Designing a minibinder for ferrous iron transport protein A

The target is ferrous iron transport protein A from Chlorobiaceae, a small bacterial protein associated with iron uptake. Its binding site combines an exposed strand edge, the loops around it and a neighbouring helix. All structures and binding outcomes here are computed predictions, not measurements.

The target sequence, which may be one domain of the protein: MRLSELQVGDKAEVTALKVDAAVRRRIMDMGLIKGTRFKVLRVAPLGDPMEIFFKGLYLTMRKSEADGIMVERKGGVGDGRRLHAGGPRRHAFGRRQ

The starting binder, 90 residues long: PKRLRLTIDVEGDRVDLIIRDPDGGPPIVLRNELTAEELEKNERRRREFAKYAAALLSEPGAEIEIELAEDDPLAREIAELVREALRRRQ

The predicted pose of the binder on its target:
């Protein structure tokens, strides 16, 4: 799935970069490469820009760039499945709290 | 050669590193999870932050300009660490 399809609170891992060479180099130089894990912190009302958090850094990202970053969701609110509501994962972050 | 500009912006408790390419698209904005006060107290984290900026600025043949949004002791320290990191990558 694409990074741009993630929602606030999602955690994911980069699986591939499907962007042109110039954008790819910039993204890789920031350390956002295959295997990098990150969390989506903010998405502007129109889906652009997005803000992600990885390696102790907040990074703003254009939707056009996020569209070309392939990811695998590793957890969070936006995985499309309802986890057990009373389960241990339910706490202050990512829930109605 | 390509010209890249790093602006170090210490505003309140936030530290932003803003990288602009005047011939390129939108700027890259990096913010540290640590506050300015926390960064002042942690040399390892300041050096790490500067190394990320240096990596983004490391383009062959590029001319690098580093500026401060305001004259601030932490911003000056980070600027020096970025310059040091750039030299080590050459």
């Amino acid at each position: 799935m694409r990074l741009s399809e993630l929602q606030v609170g999602d955690k994911a891992e980069v699986t591939a970069l499907k962007v042109d060479a110039a954008v790819r180099r910039r993204i890789m130089d920031m350390g956002l490469i295959k295997g990098t894990r990150f969390k989506v912190l903010r998405v502007a009302p129109l889906g652009d820009p997005m803000e992600i958090f990885f390696k102790g850094l907040y990074l703003t990202m254009r939707k056009s760039e996020a569209d070309g970053i392939m990811v695998e969701r590793k957890g969070g609110v936006g995985d499309g499945r309802r986890l057990h509501a009373g389960g241990p994962r339910r706490h202050a972050f990512g829930r109605r709290q | 050669p390509k010209r890249l500009r790093l602006t170090i912006d210490v505003e309140g408790d936030r530290v932003d590193l803003i990288i602009r390419d005047p011939d390129g698209g939108p700027p890259i904005v990096l913010r540290n999870e640590l506050t300015a006060e926390e960064l002042e107290k942690n040399e390892r984290r300041r050096r790490e932050f500067a190394k990320y900026a240096a990596a983004l600025l490391s383009e062959p043949g590029a001319e690098i300009e580093i500026e401060l949004a305001e004259d601030d002791p932490l911003a000056r320290e980070i600027a020096e660490l970025v310059r040091e990191a750039l030299r080590r990558r050459q």

At the start, the binder's third strand lies along the target's strand at Leu57, Tyr58 and Leu59, while its second helix reaches target Leu57, Met30 and Arg25. Each step mutates the baseline, meaning the best design so far. Residues belong to the binder unless marked as the target's.

Do Tyr52Lys and Leu68Ile improve on the starting design? Tyr52, in the second helix, rests against target Leu57, while Leu68, in the fourth strand, has no steady contact. Yes, predicted binding improves greatly, and this becomes the baseline. Lys52 still meets target Leu57, adds packing with target Met30 and hydrogen-bonds to the backbone of target Asp29 and Met30. Its amino group plausibly suits the carbonyls at that helix end. Ile68 stays off the interface, so lysine is the likelier cause, though the two are not tested apart.

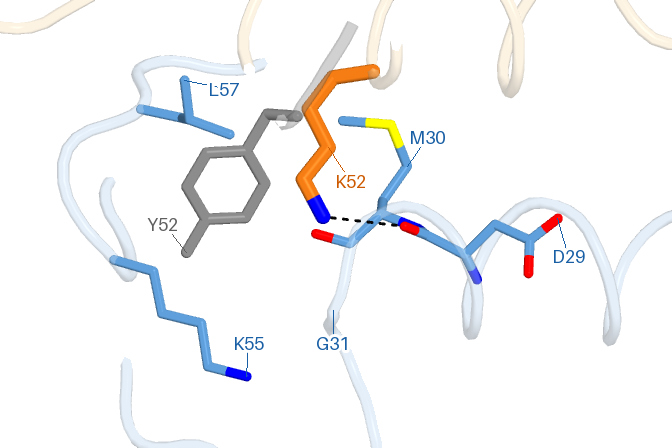
Tyr52Lys beside target Asp29, Met30 and Leu57, with the old side chain gray, the new one orange and target residues blue. The close-ups each come from a single predicted structure, whose polar contacts are dashed; some don't hold up in repeat predictions, and the text doesn't count them.

Could Glu11Arg and Asp72Ser, at loop positions with no steady target contact, boost binding? No, predicted binding stays about level, and the baseline stands. Neither new residue engages the target, which probably explains why the change in charge matters so little.

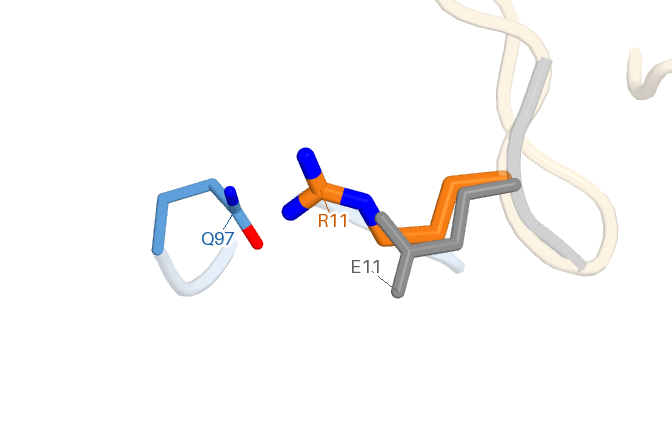
Glu11Arg with target Gln97, the earlier binder overlaid on the new pose.

Is binding tighter or looser after Ile28Trp and Arg31Val? Both sit in the third strand, where Ile28 grazes target Leu59, Thr60 and Arg62, and Arg31 lies against target Tyr58 and shares a backbone hydrogen bond with it. Much looser, by prediction, and both are discarded. The variant cannot be placed reliably, so its contacts are unknown. Tryptophan may crowd the strand, or valine may be too short to cover the tyrosine.

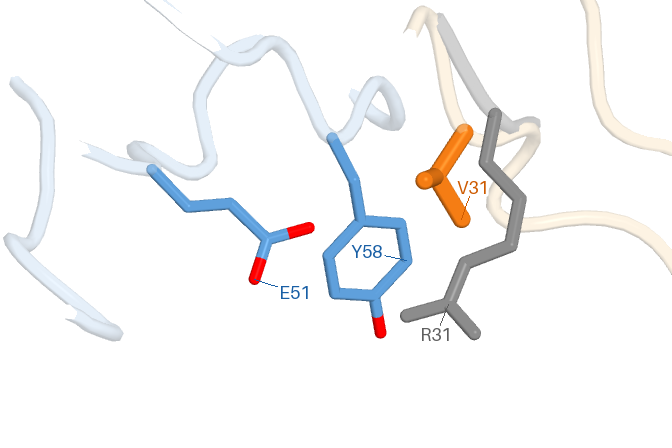
Arg31Val overlaid on the baseline pose, with target Glu51 and Tyr58.

Does binding drop with Lys51Tyr and Ala55Val in the second helix? Lys51 has no lasting contact, and Ala55 sits against target Asp29. No, predicted binding climbs, and both join the baseline. Tyr51 only brushes target Asp29, but Val55 nestles against target Arg26, Asp29 and Met30. A slightly larger nonpolar side chain probably fills the space between the helices better, although the tyrosine may contribute.

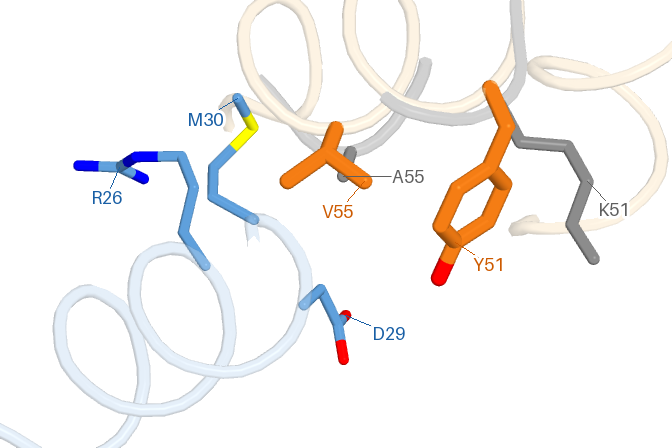
Ala55Val and Lys51Tyr with target Arg26, Asp29 and Met30.

Do Arg31Gln, Asn32Thr and Glu33Arg make the binder stickier? Arg31 pairs with target Tyr58, Asn32 skims target Gly56 to Tyr58, and Glu33, in the following loop, leans on target Phe53 and Gly56, bonding backbone to backbone with the glycine. No, it is predicted to be far less sticky, and the baseline stays. No dependable arrangement emerges. Rewriting this stretch may upset the strand pairing, but no single mutation can be blamed.

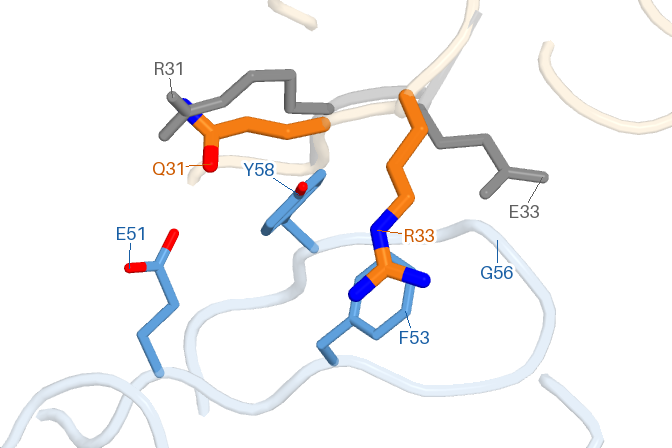
Arg31Gln and Glu33Arg overlaid on the baseline pose, with target Glu51, Phe53, Gly56 and Tyr58.

Against the baseline, do Asp16Arg, Asn32Asp and Glu33Pro improve binding? Asp16 lies in a loop off the interface, Asn32 lightly touches the target strand, and Glu33 holds target Phe53 and Gly56. No, predicted binding declines sharply, and none is kept. Arg16 makes no contact, Asp32 meets target Leu57, and Pro33 meets target Gly56 and Tyr58. The backbone bond to target Gly56 disappears, plausibly because proline has no amide hydrogen to donate. Pro27 also loses a hydrogen bond to target Thr60.

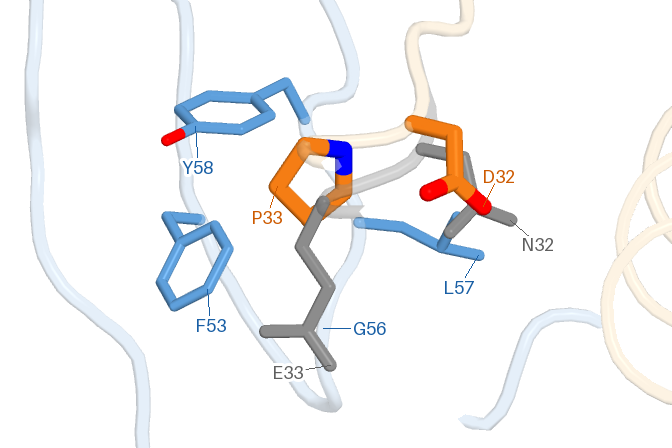
Glu33Pro and Asn32Asp with target Phe53, Gly56, Leu57 and Tyr58.

Could Lys52Phe and Glu59Pro strengthen binding? Lys52 bonds to the backbone of target Asp29 and Met30, and the loop residue Glu59 forms a salt bridge with target Arg26. No, they are expected to weaken it greatly and are dropped. Phe52 keeps the packing with target Met30 and Leu57 but cannot make lysine's hydrogen bonds. Pro59 loses the salt bridge, and Leu56 leaves target Leu59. The combined polar losses probably account for the decline.

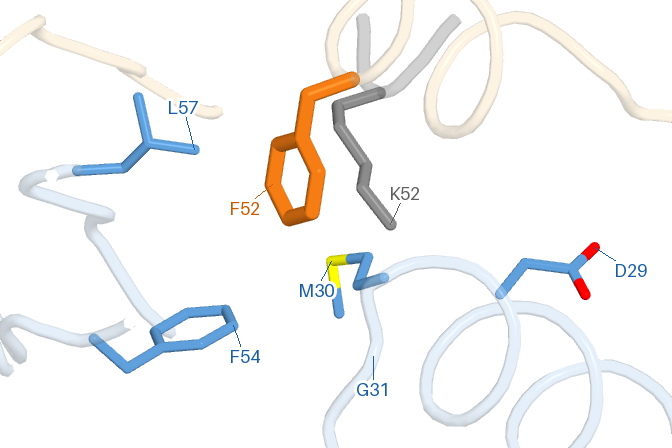
Lys52Phe with target Asp29, Met30 and Leu57.

Tighter or looser after Ile28Met, Leu30Pro and Leu56Ile? Ile28 makes only glancing contacts, Leu30 in the third strand covers target Leu57 and Leu59, and Leu56 in the second helix touches target Met30 and Leu59. Far looser in the prediction, so the baseline holds. The complex is too uncertain to read contacts from. Proline in the middle of the pairing strand is a reasonable suspect, though the other mutations may share the blame.

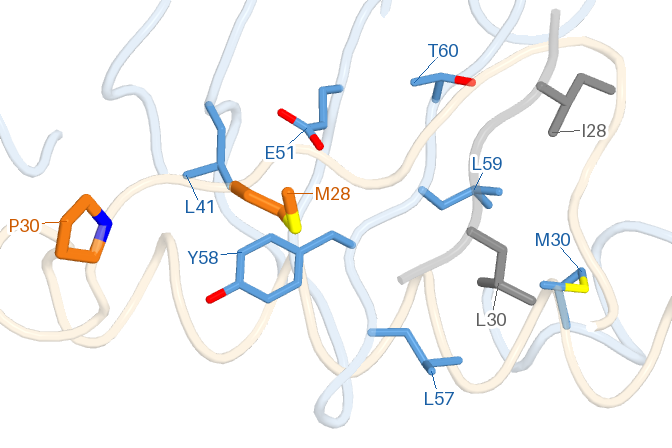
Ile28Met and Leu30Pro overlaid on the baseline pose, with target Met30, Leu57, Leu59 and Thr60.

Does binding fall with Ile28Thr, Lys52Tyr and Glu70Gly? Ile28 grazes target Leu59, Thr60 and Arg62, Lys52 bonds to the end of the target helix, and Glu70 sits in a loop without steady contact. No, predicted binding holds steady, and the baseline is unchanged. Thr28 brushes target Leu59 and Thr60, Gly70 stays clear, and Tyr52 rests on target Met30 and Leu57 without lysine's hydrogen bonds. Either those bonds are dispensable here or another mutation offsets their loss.

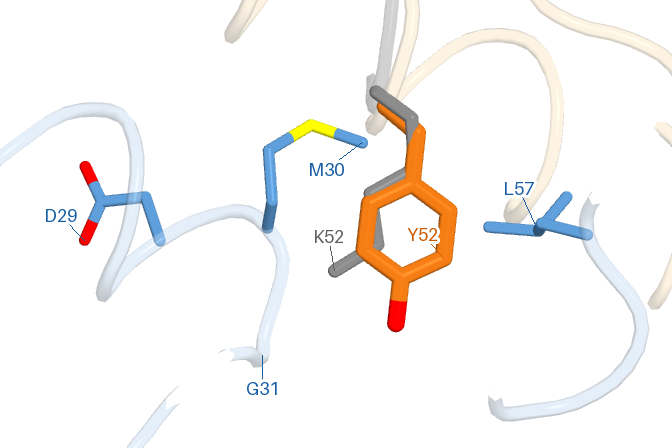
Lys52Tyr with target Asp29, Met30, Gly31 and Leu57.

Is the binder stickier with Val29Ile, Phe49Ile and Arg89Lys? Val29 pairs with target Thr60, Phe49 in the second helix covers target Leu57, and Arg89 in the third helix forms a salt bridge with target Asp29 while lying near the like charge of target Arg25. No, it is modelled as much less sticky, and the set is rejected. Ile29 preserves the strand bonds, but Ile49 hardly reaches target Leu57, Lys89 loses contact, and Leu56 parts from target Leu59. Thinner hydrophobic packing and the missing salt bridge are the likely costs.

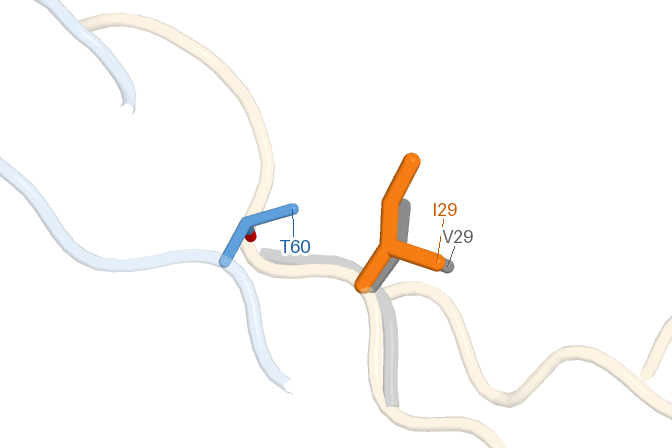
Val29Ile with target Thr60.

Does a version with Arg31Tyr and Lys52Leu bind better than the baseline? Arg31 lies along target Tyr58, and Lys52 engages target Asp29, Met30 and Leu57. No, predicted binding declines steeply, and neither is retained. There is no trustworthy placement to inspect. Removing positive, hydrogen-bonding side chains from both strand and helix may weaken the two parts of the interface at once.

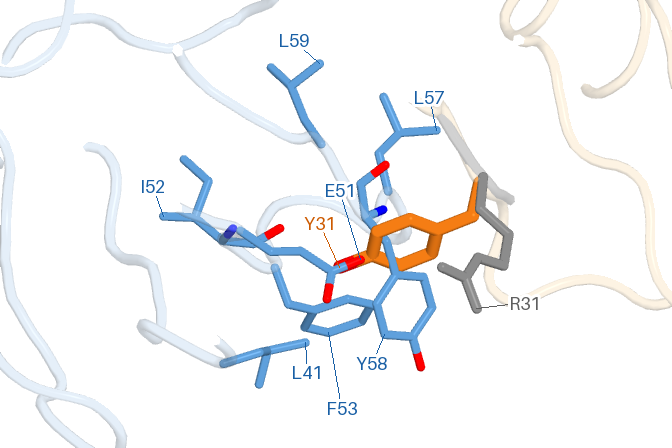
Arg31Tyr overlaid on the baseline pose, with target Glu51, Phe53 and Tyr58.

Could Ile28Leu and Arg31Met boost binding, given Ile28's light contacts around target Thr60 and Arg31's pairing with target Tyr58? No, computed binding is greatly reduced, and the baseline remains. Again the binder finds no convincing position. Methionine is long and flexible like arginine, so the result hints that the charged tip matters, but the mutation at 28 prevents a clean conclusion.

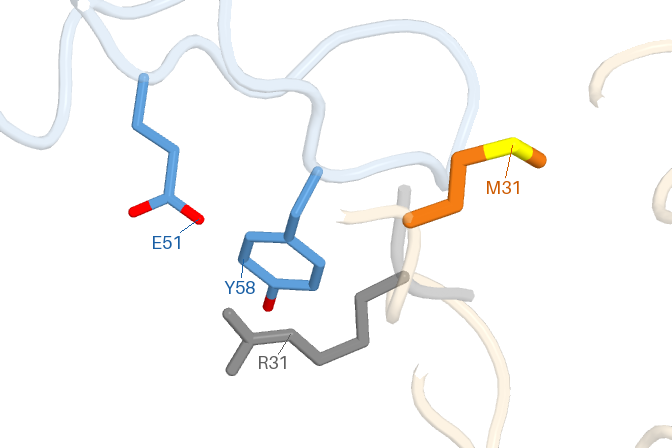
Arg31Met overlaid on the baseline pose, with target Glu51 and Tyr58.

Do Asp16Pro, Ile28Thr and Glu40Leu leave binding tighter or looser? Asp16 in its loop and Glu40 in the first helix have no steady contact, while Ile28 skims target Leu59, Thr60 and Arg62. Tighter, by prediction, and all three enter the baseline. Pro16 and Leu40 remain off the interface, and Thr28 just reaches target Leu59 and Thr60. These contacts do not explain the gain, which might come from a subtle change in the binder's shape.

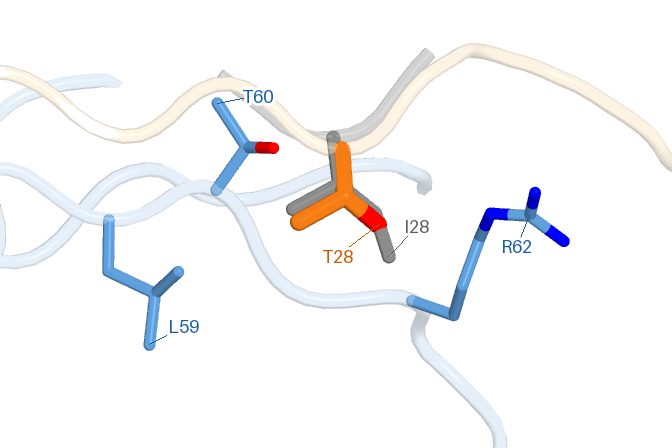
Ile28Thr with target Leu59, Thr60 and Arg62.

Does binding drop with Gly24Tyr and Glu33Met? The loop residue Gly24 has no steady contact, and Glu33 meets target Phe53 and Gly56. No, it is predicted to hold level, and the baseline stays. Met33 keeps the same packing and backbone bond, suggesting that a negative charge is not essential there. Tyr24 gains contact with target Arg62 while Pro26 loses its hydrogen bond to that residue, perhaps an even trade.

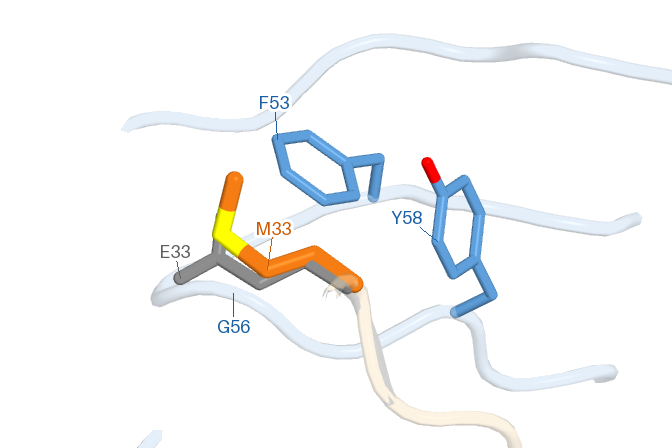
Glu33Met with target Phe53, Gly56 and Tyr58.

Do Pro26Lys, Lys52His and Val55Leu make a stickier binder? Pro26, in a loop, rests on target Pro49 and Arg62 and hydrogen-bonds to the latter, while Lys52 and Val55 hold the target helix. No, the prediction is far less sticky, and none is adopted. Lys26 still touches target Arg62 but bonds to the backbone of target Asp48 instead. His52 keeps its packing without the hydrogen bonds, and Leu55 merely grazes target Asp29. Leucine may fit this space poorly, compounding the other losses.

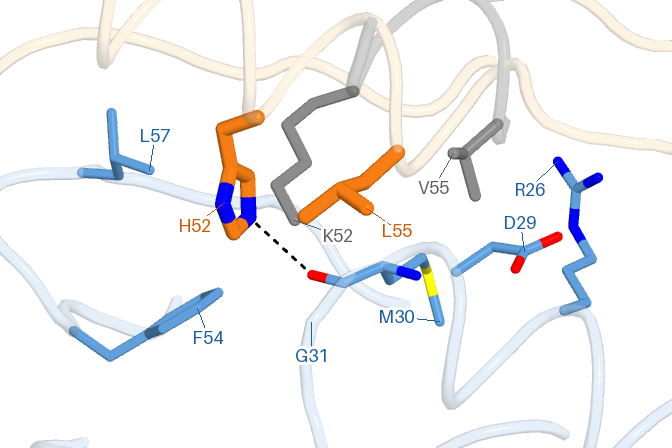
Lys52His and Val55Leu with target Arg26, Asp29, Met30 and Leu57.

Do Leu30Phe and Asn32Asp improve on the baseline? Leu30 covers target Leu57 and Leu59, and Asn32 brushes target Gly56 to Tyr58. No, predicted binding declines heavily, and both are set aside. Phe30 adds contact with target Met30, and Asp32 remains marginal. Elsewhere, Phe49 leaves target Leu57, Pro26 loses its bond to target Arg62, and Arg31 loses a salt bridge that the baseline makes with target Glu51. The larger ring may nudge the binder out of position, though the new charge could also matter.

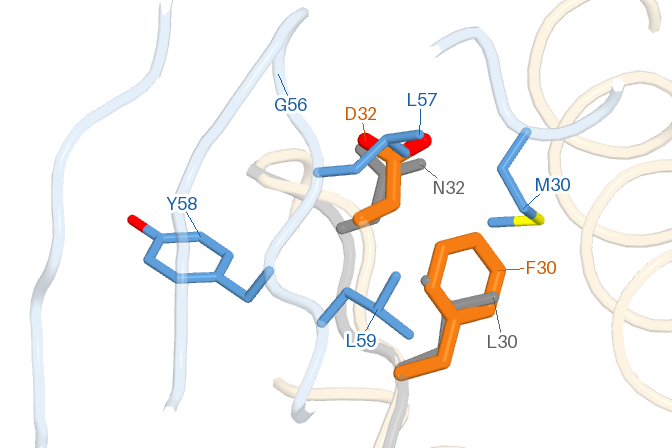
Leu30Phe and Asn32Asp with target Met30, Gly56, Leu57, Tyr58 and Leu59.

Could Glu33Gln and Phe49Met raise affinity? Glu33 lies against target Phe53 and Gly56, and Phe49 against target Leu57. No, they are expected to lower it, so the baseline stands. Gln33 keeps its contacts, but Met49 loses hold of the target. Asn32 now meets target Leu57, while Pro26's bond to target Arg62 and Arg31's salt bridge disappear. Loss of the aromatic ring seems the likelier cause.

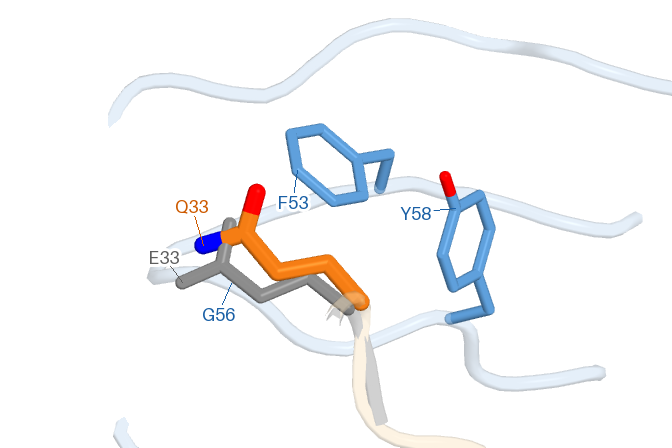
Glu33Gln with target Phe53, Gly56 and Tyr58.

Tighter or looser after Gly25Gln, Val55Lys and Ser58Leu? In the loops, Gly25 skims target Arg62 and Ser58 skims target Arg26, while Val55 fits against target Arg26, Asp29 and Met30. Much looser, as computed, and the mutations are not kept. Gln25 leans on target Arg62 and Leu58 makes a backbone hydrogen bond to target Arg25, but Lys55 scarcely touches target Asp29. Pro26 leaves target Pro49, Leu30 leaves target Leu59, and Lys52 loses its bond to target Asp29. A long, charged residue at 55 plausibly disturbs the fit between the helices.

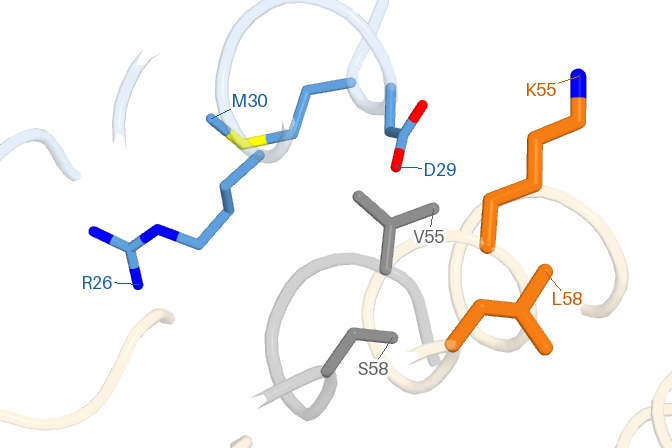
Val55Lys and Ser58Leu with target Arg26, Asp29 and Met30.

The best design carries Asp16Pro, Ile28Thr, Glu40Leu, Lys51Tyr, Tyr52Lys, Ala55Val and Leu68Ile. It is predicted to bind far better than the start, with a confidently modelled interface.

Its sequence: PKRLRLTIDVEGDRVPLIIRDPDGGPPTVLRNELTAEELLKNERRRREFAYKAAVLLSEPGAEIEIEIAEDDPLAREIAELVREALRRRQ

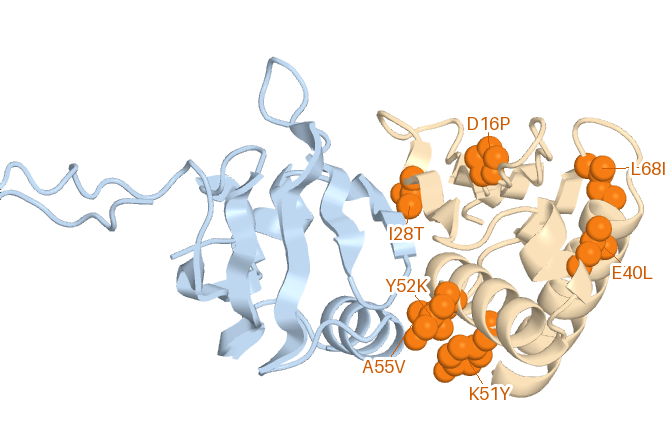
The whole final complex, with the target pale blue, the binder pale orange and side chains that differ from the start as orange spheres.

The predictions favor a binder that pairs with the target's strand edge, through backbone bonds from Val29 to target Thr60, Arg31 to target Tyr58 and Glu33 to target Gly56. Arginine at 31 adds a salt bridge to target Glu51, and every variant replacing it fares much worse, although always alongside other mutations. Position 33 keeps its contacts as glutamate, methionine or glutamine. Pro26 secures the other end of the strand at target Pro49 and Arg62.

They also favor Leu30, Phe49 and Leu56 over the hydrophobic patch of target Met30, Leu57 and Leu59, with a compact valine at 55 against the target helix. Lysine at 52 offers both packing and hydrogen bonds, though tyrosine is tolerated in one combination. Glu59 and Arg89 supply opposite charges to target Arg26 and Asp29, respectively. The combinations predicted to do poorly suggest avoiding proline at 30 or 33, extra bulk at 30, long side chains at 55, aspartate at 32, and loss of the ring at 49 or of the surrounding salt bridges.